Substitutions in a minibinder against a Nocardioides histidine kinase domain protein

The starting design was a 92-residue minibinder set against the helices of a histidine kinase dimerization/phospho-acceptor domain-containing protein from an unclassified Nocardioides. All structures and binding changes were computed, and none was checked by experiment.

Target sequence: MVPAAAGSSDTTQTKILDLAAGLNHHLRTPLTILVAHSELLTTHAETLPTGQRATVHALDQAVQHLNDAVGRVCDLLREVQVRAHH

Starting binder: SASAAGFPNASEARLTLEFSNPSALEYYEAALLLARELSERTGVEIEVELVEEGEEPRVIFTFRAPVPPGLPGISLEVNARSGEELARERRQ

Predicted structure:
Amino acid sequence: MVPAAAGSSDTTQTKILDLAAGLNHHLRTPLTILVAHSELLTTHAETLPTGQRATVHALDQAVQHLNDAVGRVCDLLREVQVRAHH
Amino acid sequence: SASAAGFPNASEARLTLEFSNPSALEYYEAALLLARELSERTGVEIEVELVEEGEEPRVIFTFRAPVPPGLPGISLEVNARSGEELARERRQ
């Protein structure tokens, strides 16, 4: 049986890896859907009054900014998972 | 010195993970360690909160992106069960 100190570290690392495996999927899918809906709304912005068109474009910029930030996190999670297999 | 500025200029993605077993505290510890490493390597501010009230304990990740001047902040909320794929939070 492995000493208690090693066992504690292994259990926590297992949960870290479980979280990393799940976070990428749980975040990337709704971000992709959000980006897609924002693009669709932006495509139809010409049918809106001028003030609403400006709001739609500002929303799309905010969505892209959030997607970039969280996407960097997701890309790192994916890279770590890939390298852990080798 | 902007140590407690409040809410005005940040976008957030909040991911809530519900646990079906009583080991949520151990996942909270792991989440803190993971969030710290991710934040250090990406520069994205990540907060982790444990909520034990209600039917099942939850761990909440909040990813904050500073908002450039002139853009509004937005919030994205996602709910998922630990150990399951995201299933029901696709739309409105």

Binder helix 1 ran from target K15, I16 and L19 to target V73, L76 and L77. The binder's strands covered target L23, H26, L27 and L66, and a loop reached target Q61 and H65. The interface was mostly hydrophobic, with a salt bridge from binder E26 to target K15 and a hydrogen bond from binder Y27 to target D18. Below, residues belong to the binder unless marked as the target's.

1. T42Q/A65Q/P72Y. T42 rested on target R72, V73 and L76, A65 grazed target H65, L66 and A69, and P72 grazed target A58 and A62. Predicted affinity was much lower, so the start remained the parent sequence. Q65 reached target A69 and Y72 target T55, but Q42 lost target V73 and V44 lost target A69. The larger side chains may have disturbed a close fit.

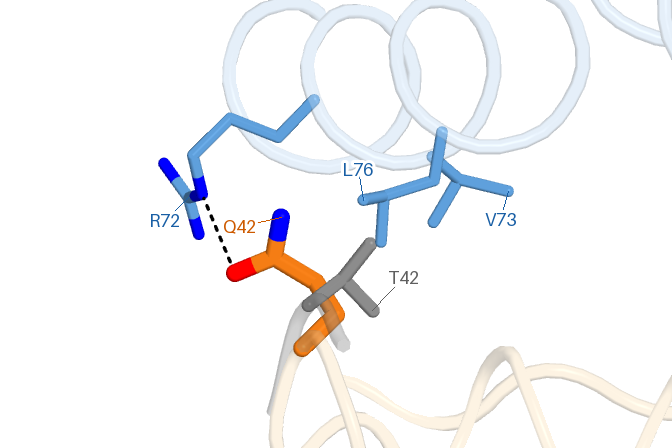
T42Q beside target R72, V73 and L76, with the old side chain gray, the new one orange and target residues blue. Throughout, dashed lines are the polar contacts of just the one model drawn; the description keeps to bonds found in a majority of the models.

2. A30L/R41K/F61V/R91E. A30 touched target K15 and I16, R41 target L76 and F61 target L23, while R91 had no lasting partner. The candidate was dropped with much lower predicted affinity. The partners stayed, but K41 lay near the positive target R83 and L33 lost target I16. Repulsion or crowding by L30 may have contributed.

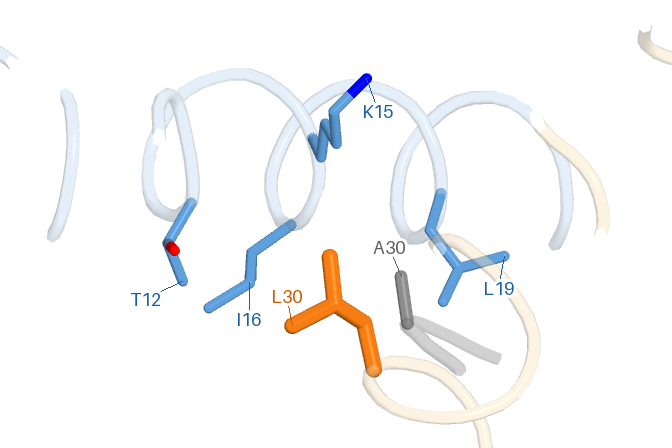
A30L with target T12, K15, I16 and L19.

3. E26Y/L38F/E85I. E26 paired with target K15, L38 lay against target V73, L76 and L77, and E85 brushed target H25 and H26. Predicted affinity came out lower, and the parent sequence stood. Y26 made a backbone hydrogen bond with target K15, and F38 traded target V73 for V80. Losing the salt bridge was one plausible cost.

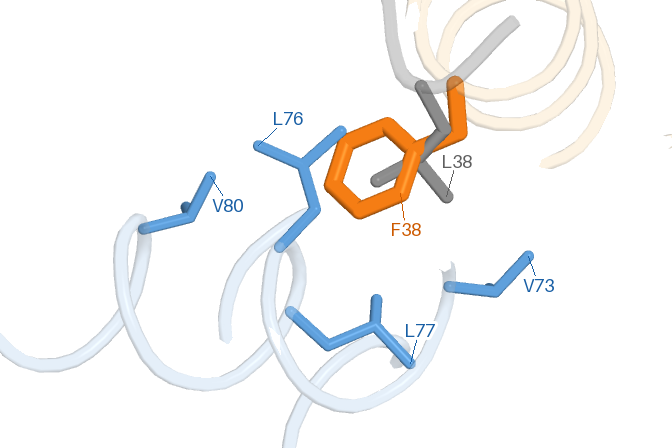
L38F with target V73, L76, L77 and V80.

4. L17Y/T42S/I74V. L17 only just reached target L19, T42 sat on target R72, V73 and L76, and I74 on target A62, V63 and L66. With higher predicted affinity, this candidate became the parent sequence. Y17 spread over target L23, H26 and L27, S42 made a backbone hydrogen bond with target R72, and V74 gave up target L66. The ring's broad coverage was a likely benefit, though it was not tested alone.

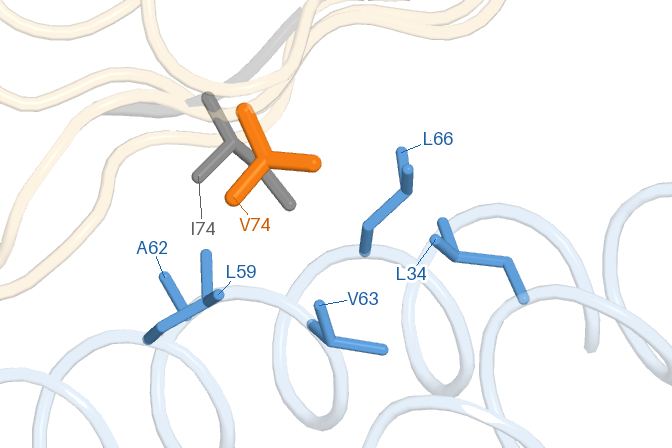
I74V with target L59, A62, V63 and L66.

5. F19Q/L38F/S42V. F19 leaned on target L19, L38 on target V73, L76 and L77, and S42 hydrogen-bonded with target R72. Predicted affinity was far lower, and nothing was kept. The binder could not be placed reliably, so a cost from putting polar glutamine against leucine remained a guess.

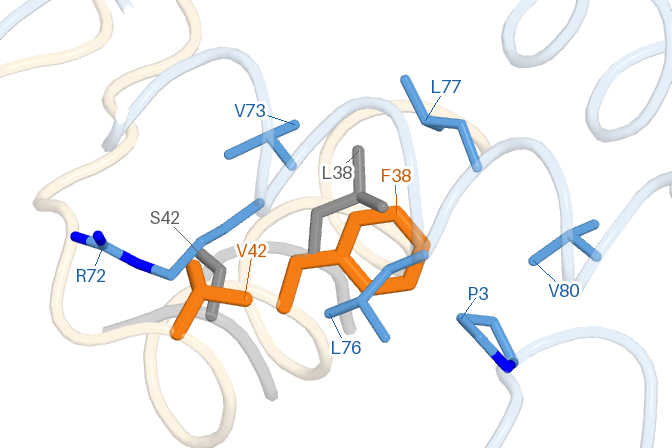
L38F and S42V with target R72, V73, L76 and L77.

6. V74I/A80G/R90L. V74 touched target A62 and V63, A80 grazed target H26, and R90 formed a salt bridge with target D18. Predicted affinity was essentially unchanged, and the parent sequence stayed. I74 regained target L66 and L86 met target H25, perhaps offsetting the lost salt bridge.

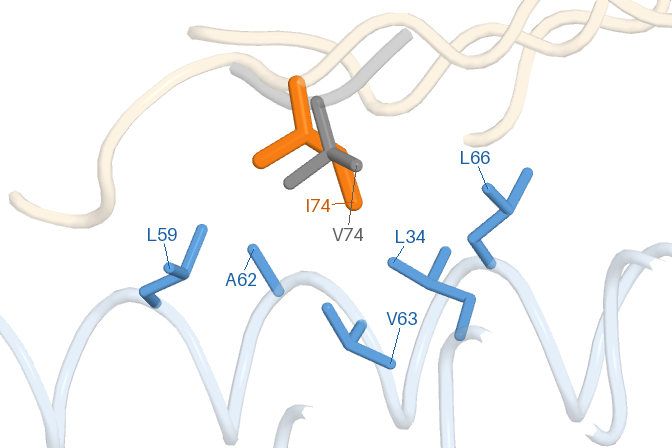
V74I with target L59, A62, V63 and L66.

7. A87L. A87, in helix 2, had no consistent target partner. The substitution left predicted affinity about level and was not adopted. Leucine found no partner either, which probably explained the indifference.

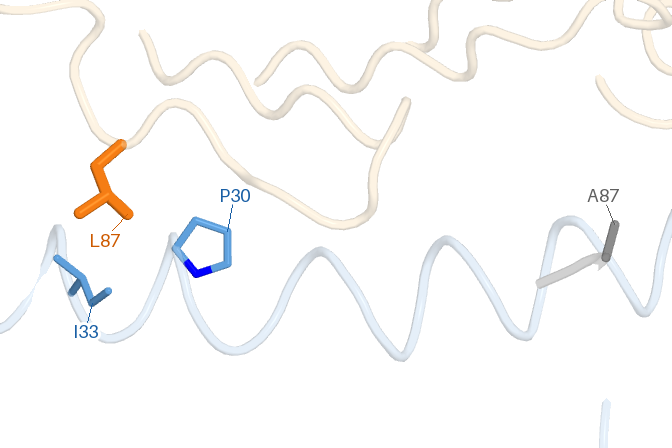
A87L with target P30 and I33, the old binder overlaid on the new pose.

8. Y17V/R41I/I46R/P68I. Y17 covered target L23, H26 and L27, and R41 touched target L76 and paired with target E79, close to target R83. I46 grazed target V73, and P68 rested on target H65. Much lower predicted affinity ruled the candidate out. No dependable binding geometry emerged, possibly because the ring and salt bridge were removed while a charge was added beside hydrophobic surface.

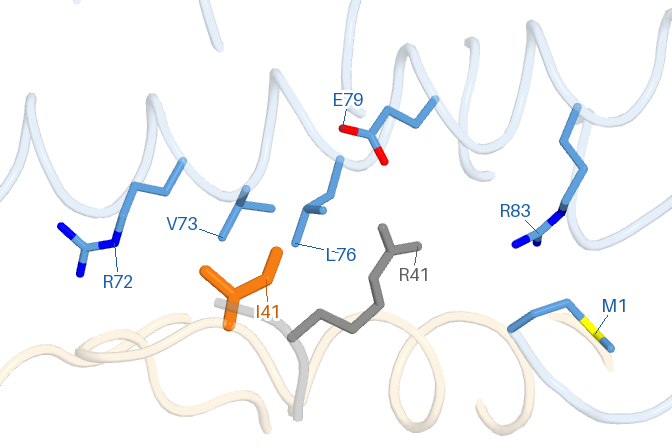
R41I with target L76, E79 and R83, the variant overlaid on the earlier pose.

9. A13I. A13, on strand 1, touched target L66. Predicted affinity was higher, and the substitution entered the parent sequence. I13 spanned target L27 and L66, while S11, L15 and Y17 gained target L66, L23 and L19, respectively, and some peripheral contacts lapsed. Isoleucine suits a strand and probably filled space between the two target leucines.

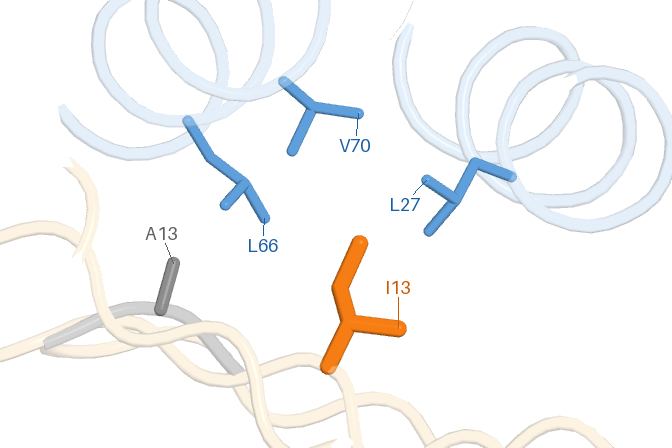
A13I with target L27, L66 and V70, the old binder overlaid on the new pose.

10. F19Y/L34R/E37D. F19 touched target L19, L34 nestled among target L19, A20 and L77, and E37 paired with target R83. This set gave far lower predicted affinity and was discarded. The binder docked differently, with R34 on target L59 and neither Y19 nor D37 engaged. The original hydrophobic site probably could not accommodate arginine.

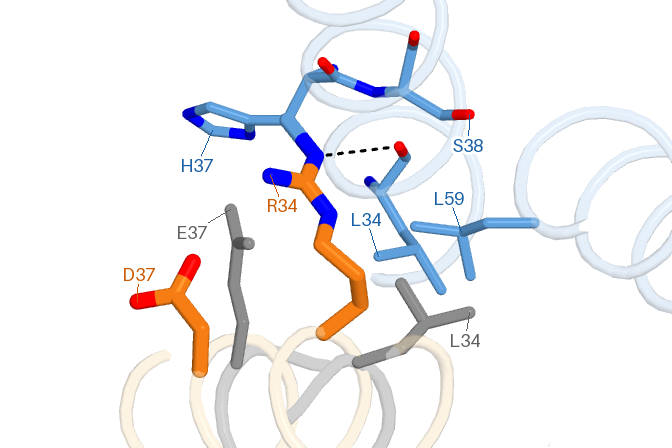
L34R and E37D with target L34, H37, S38 and L59, the old binder overlaid on the new pose.

11. A87L. In the parent sequence, now carrying I13, A87 still lacked a target partner. Predicted affinity was lower this time, and alanine stayed. L87 made no lasting contact, but the binder shifted, moving I13 from target L27 toward target A62 and parting L15 from target L23. The contacts did not reveal the cause.

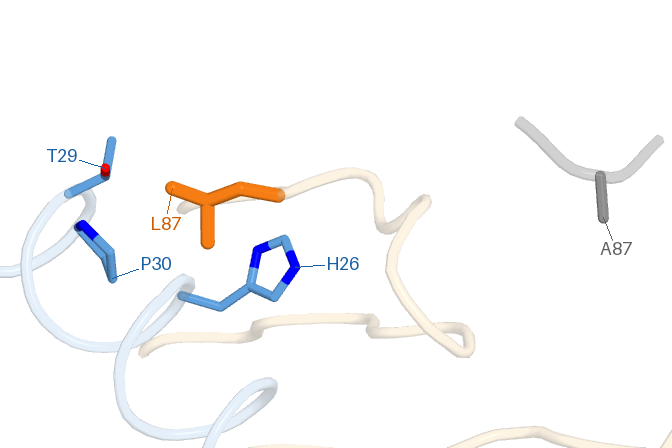
A87L with target H26, T29 and P30, the old binder overlaid on the new pose.

12. L86F. L86, also in helix 2, had no regular contact with the target. The result was lower predicted affinity, leaving the parent sequence as it was. F86 stayed unengaged, and the binder slid much as in candidate 11, again without an evident local reason.

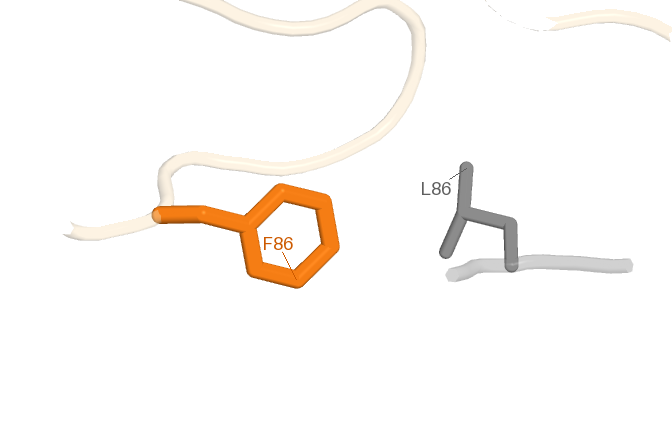
L86F, the old binder overlaid on the new pose, with no target residue near enough to draw.

13. L33I. L33 lay against target I16. Predicted affinity hardly moved, and leucine was retained. I33 held the same contact, suggesting that either branching pattern suited this spot.

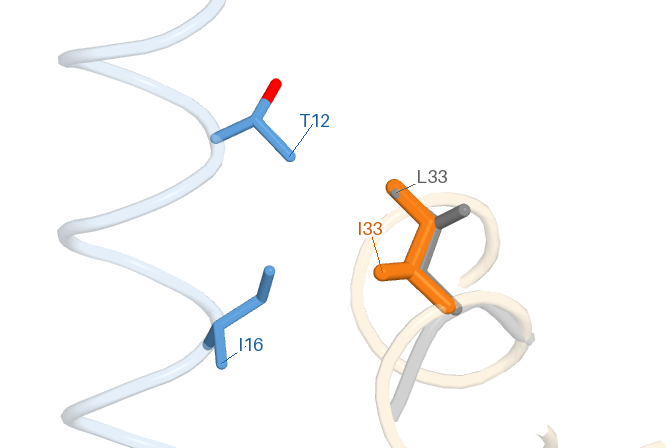
L33I with target T12 and I16.

14. I13V/L33F/L38A/F63L. I13 touched target L27 and L66, L33 target I16, L38 target L76 and L77, and F63 target L27. Predicted affinity was much lower, and the candidate was set aside. In a shifted pose, F33 kept its partner, but V13 and L63 both left target L27 and A38 scarcely reached target L76. Shrinking several hydrophobic side chains probably left the interface underfilled.

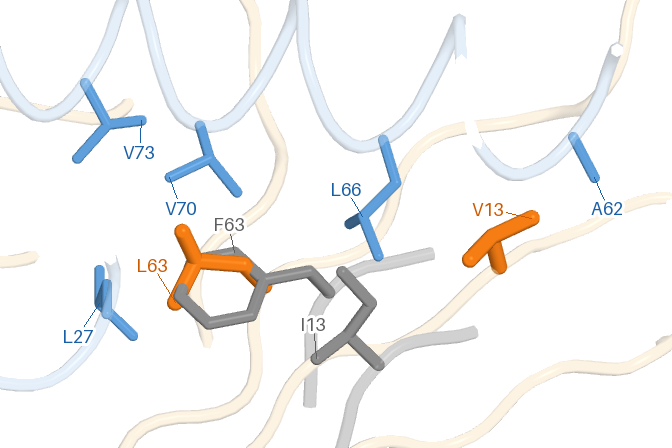
I13V and F63L with target L27, A62, L66 and V73, the old binder overlaid on the new pose.

15. A31L/F63M/L71Y. A31 skimmed target L19, F63 sat on target L27, and L71 on target A58 and Q61. The parent sequence was kept, as predicted affinity was far lower. The complex was too uncertain to interpret, though crowding at 31 or loss of the ring at 63 could have mattered.

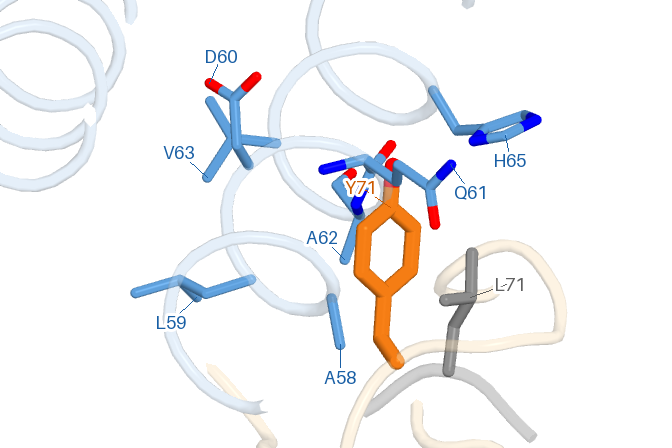
L71Y with target A58, Q61 and A62, the variant overlaid on the earlier pose.

16. A31E/L34M/A65Y/L71V. A31 grazed target L19, and A65 target L66 and A69. L34 contacted target L19, A20 and L77, and L71 target A58 and Q61. Predicted affinity ended up much lower, and none was carried forward. No trustworthy pose appeared, perhaps because the alanine sites had little room for a charge or a large ring.

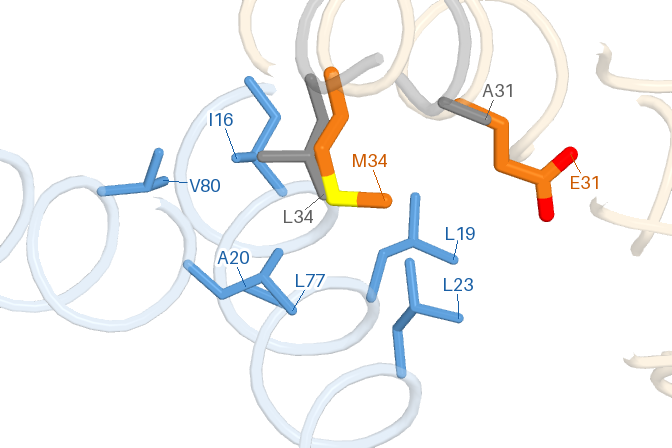
L34M and A31E with target I16, L19, A20, L23 and L77.

17. E26D/F63Q/A80E. E26 paired with target K15, F63 touched target L27, and A80 target H26. This candidate had far lower predicted affinity and was rejected. Its placement was unresolved, but glutamine was plausibly a poor replacement for phenylalanine in the hydrophobic centre.

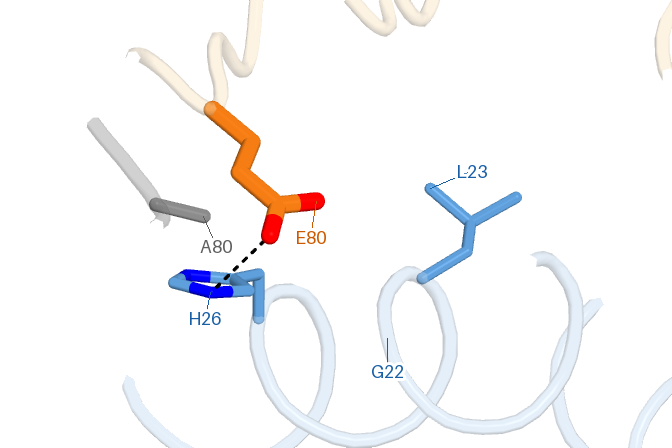
A80E with target G22, L23 and H26.

18. F61I/S75F/G83L/L86F. F61 lay on target L19 and L23, while S75, G83 and L86 had no stable partners. Predicted affinity was higher, making this the new parent sequence. I61 kept target L23 and F75 stayed off the target. L83 reached target L19, F86 covered target A21, G22, H25 and H26, and Y17 gained hydrogen bonds to target H26 and the backbone of target G22. Helix 2 appeared to widen the interface. Since L86F alone had lowered predicted affinity, any benefit from it probably depended on its companions.

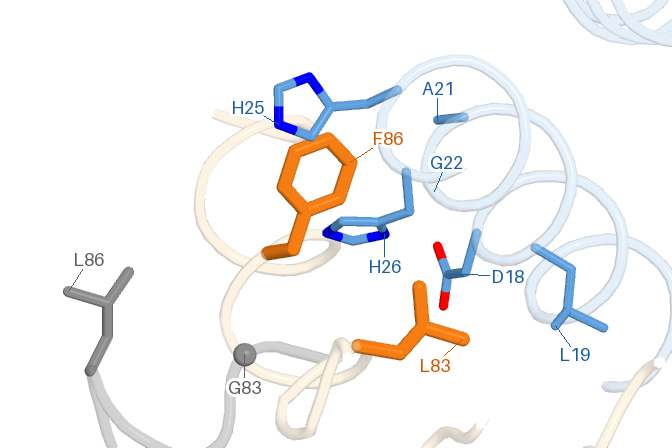
L86F and G83L with target L19, A21, G22, H25 and H26, the old binder overlaid on the new pose.

Candidate 18 was the best design overall, carrying A13I/L17Y/T42S/F61I/I74V/S75F/G83L/L86F. Its interface was modelled with confidence, and its predicted affinity was much higher than that of the start.

Final binder: SASAAGFPNASEIRLTYEFSNPSALEYYEAALLLARELSERSGVEIEVELVEEGEEPRVIITFRAPVPPGLPGVFLEVNARSLEEFARERRQ

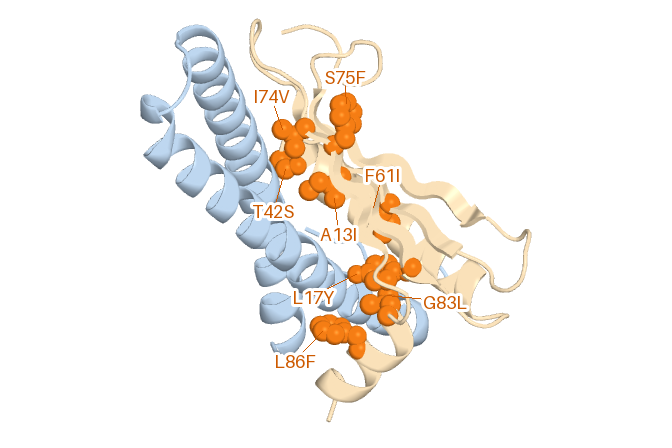
The final complex, with the target pale blue, the binder pale orange and side chains that differ from the start as orange spheres.

The predictions favored close hydrophobic coverage of target L19, L23, L27 and L66. The clearest evidence was for isoleucine at binder position 13, which helped on its own. Around it, the best design used aliphatic L15 and I61, aromatic F63, and Y17, which supplied both a ring and hydrogen bonds. Helix 1 presented L34 and L38 to the target's leucines and accepted leucine or isoleucine at 33. Small residues at 42 and 74, and large hydrophobic ones at 83 and 86, were favored only within combinations. At the rim, E26, E37, R41 and R91 offered opposite charges to target K15, R83, E79 and D18, respectively.

The predictions disfavored candidates that put charge at 31 or 34, replaced F63, resized L38, enlarged A65 or altered E26, although each of these came with other substitutions. Bulk added to helix 2 without reaching the target left predicted affinity unchanged or lower.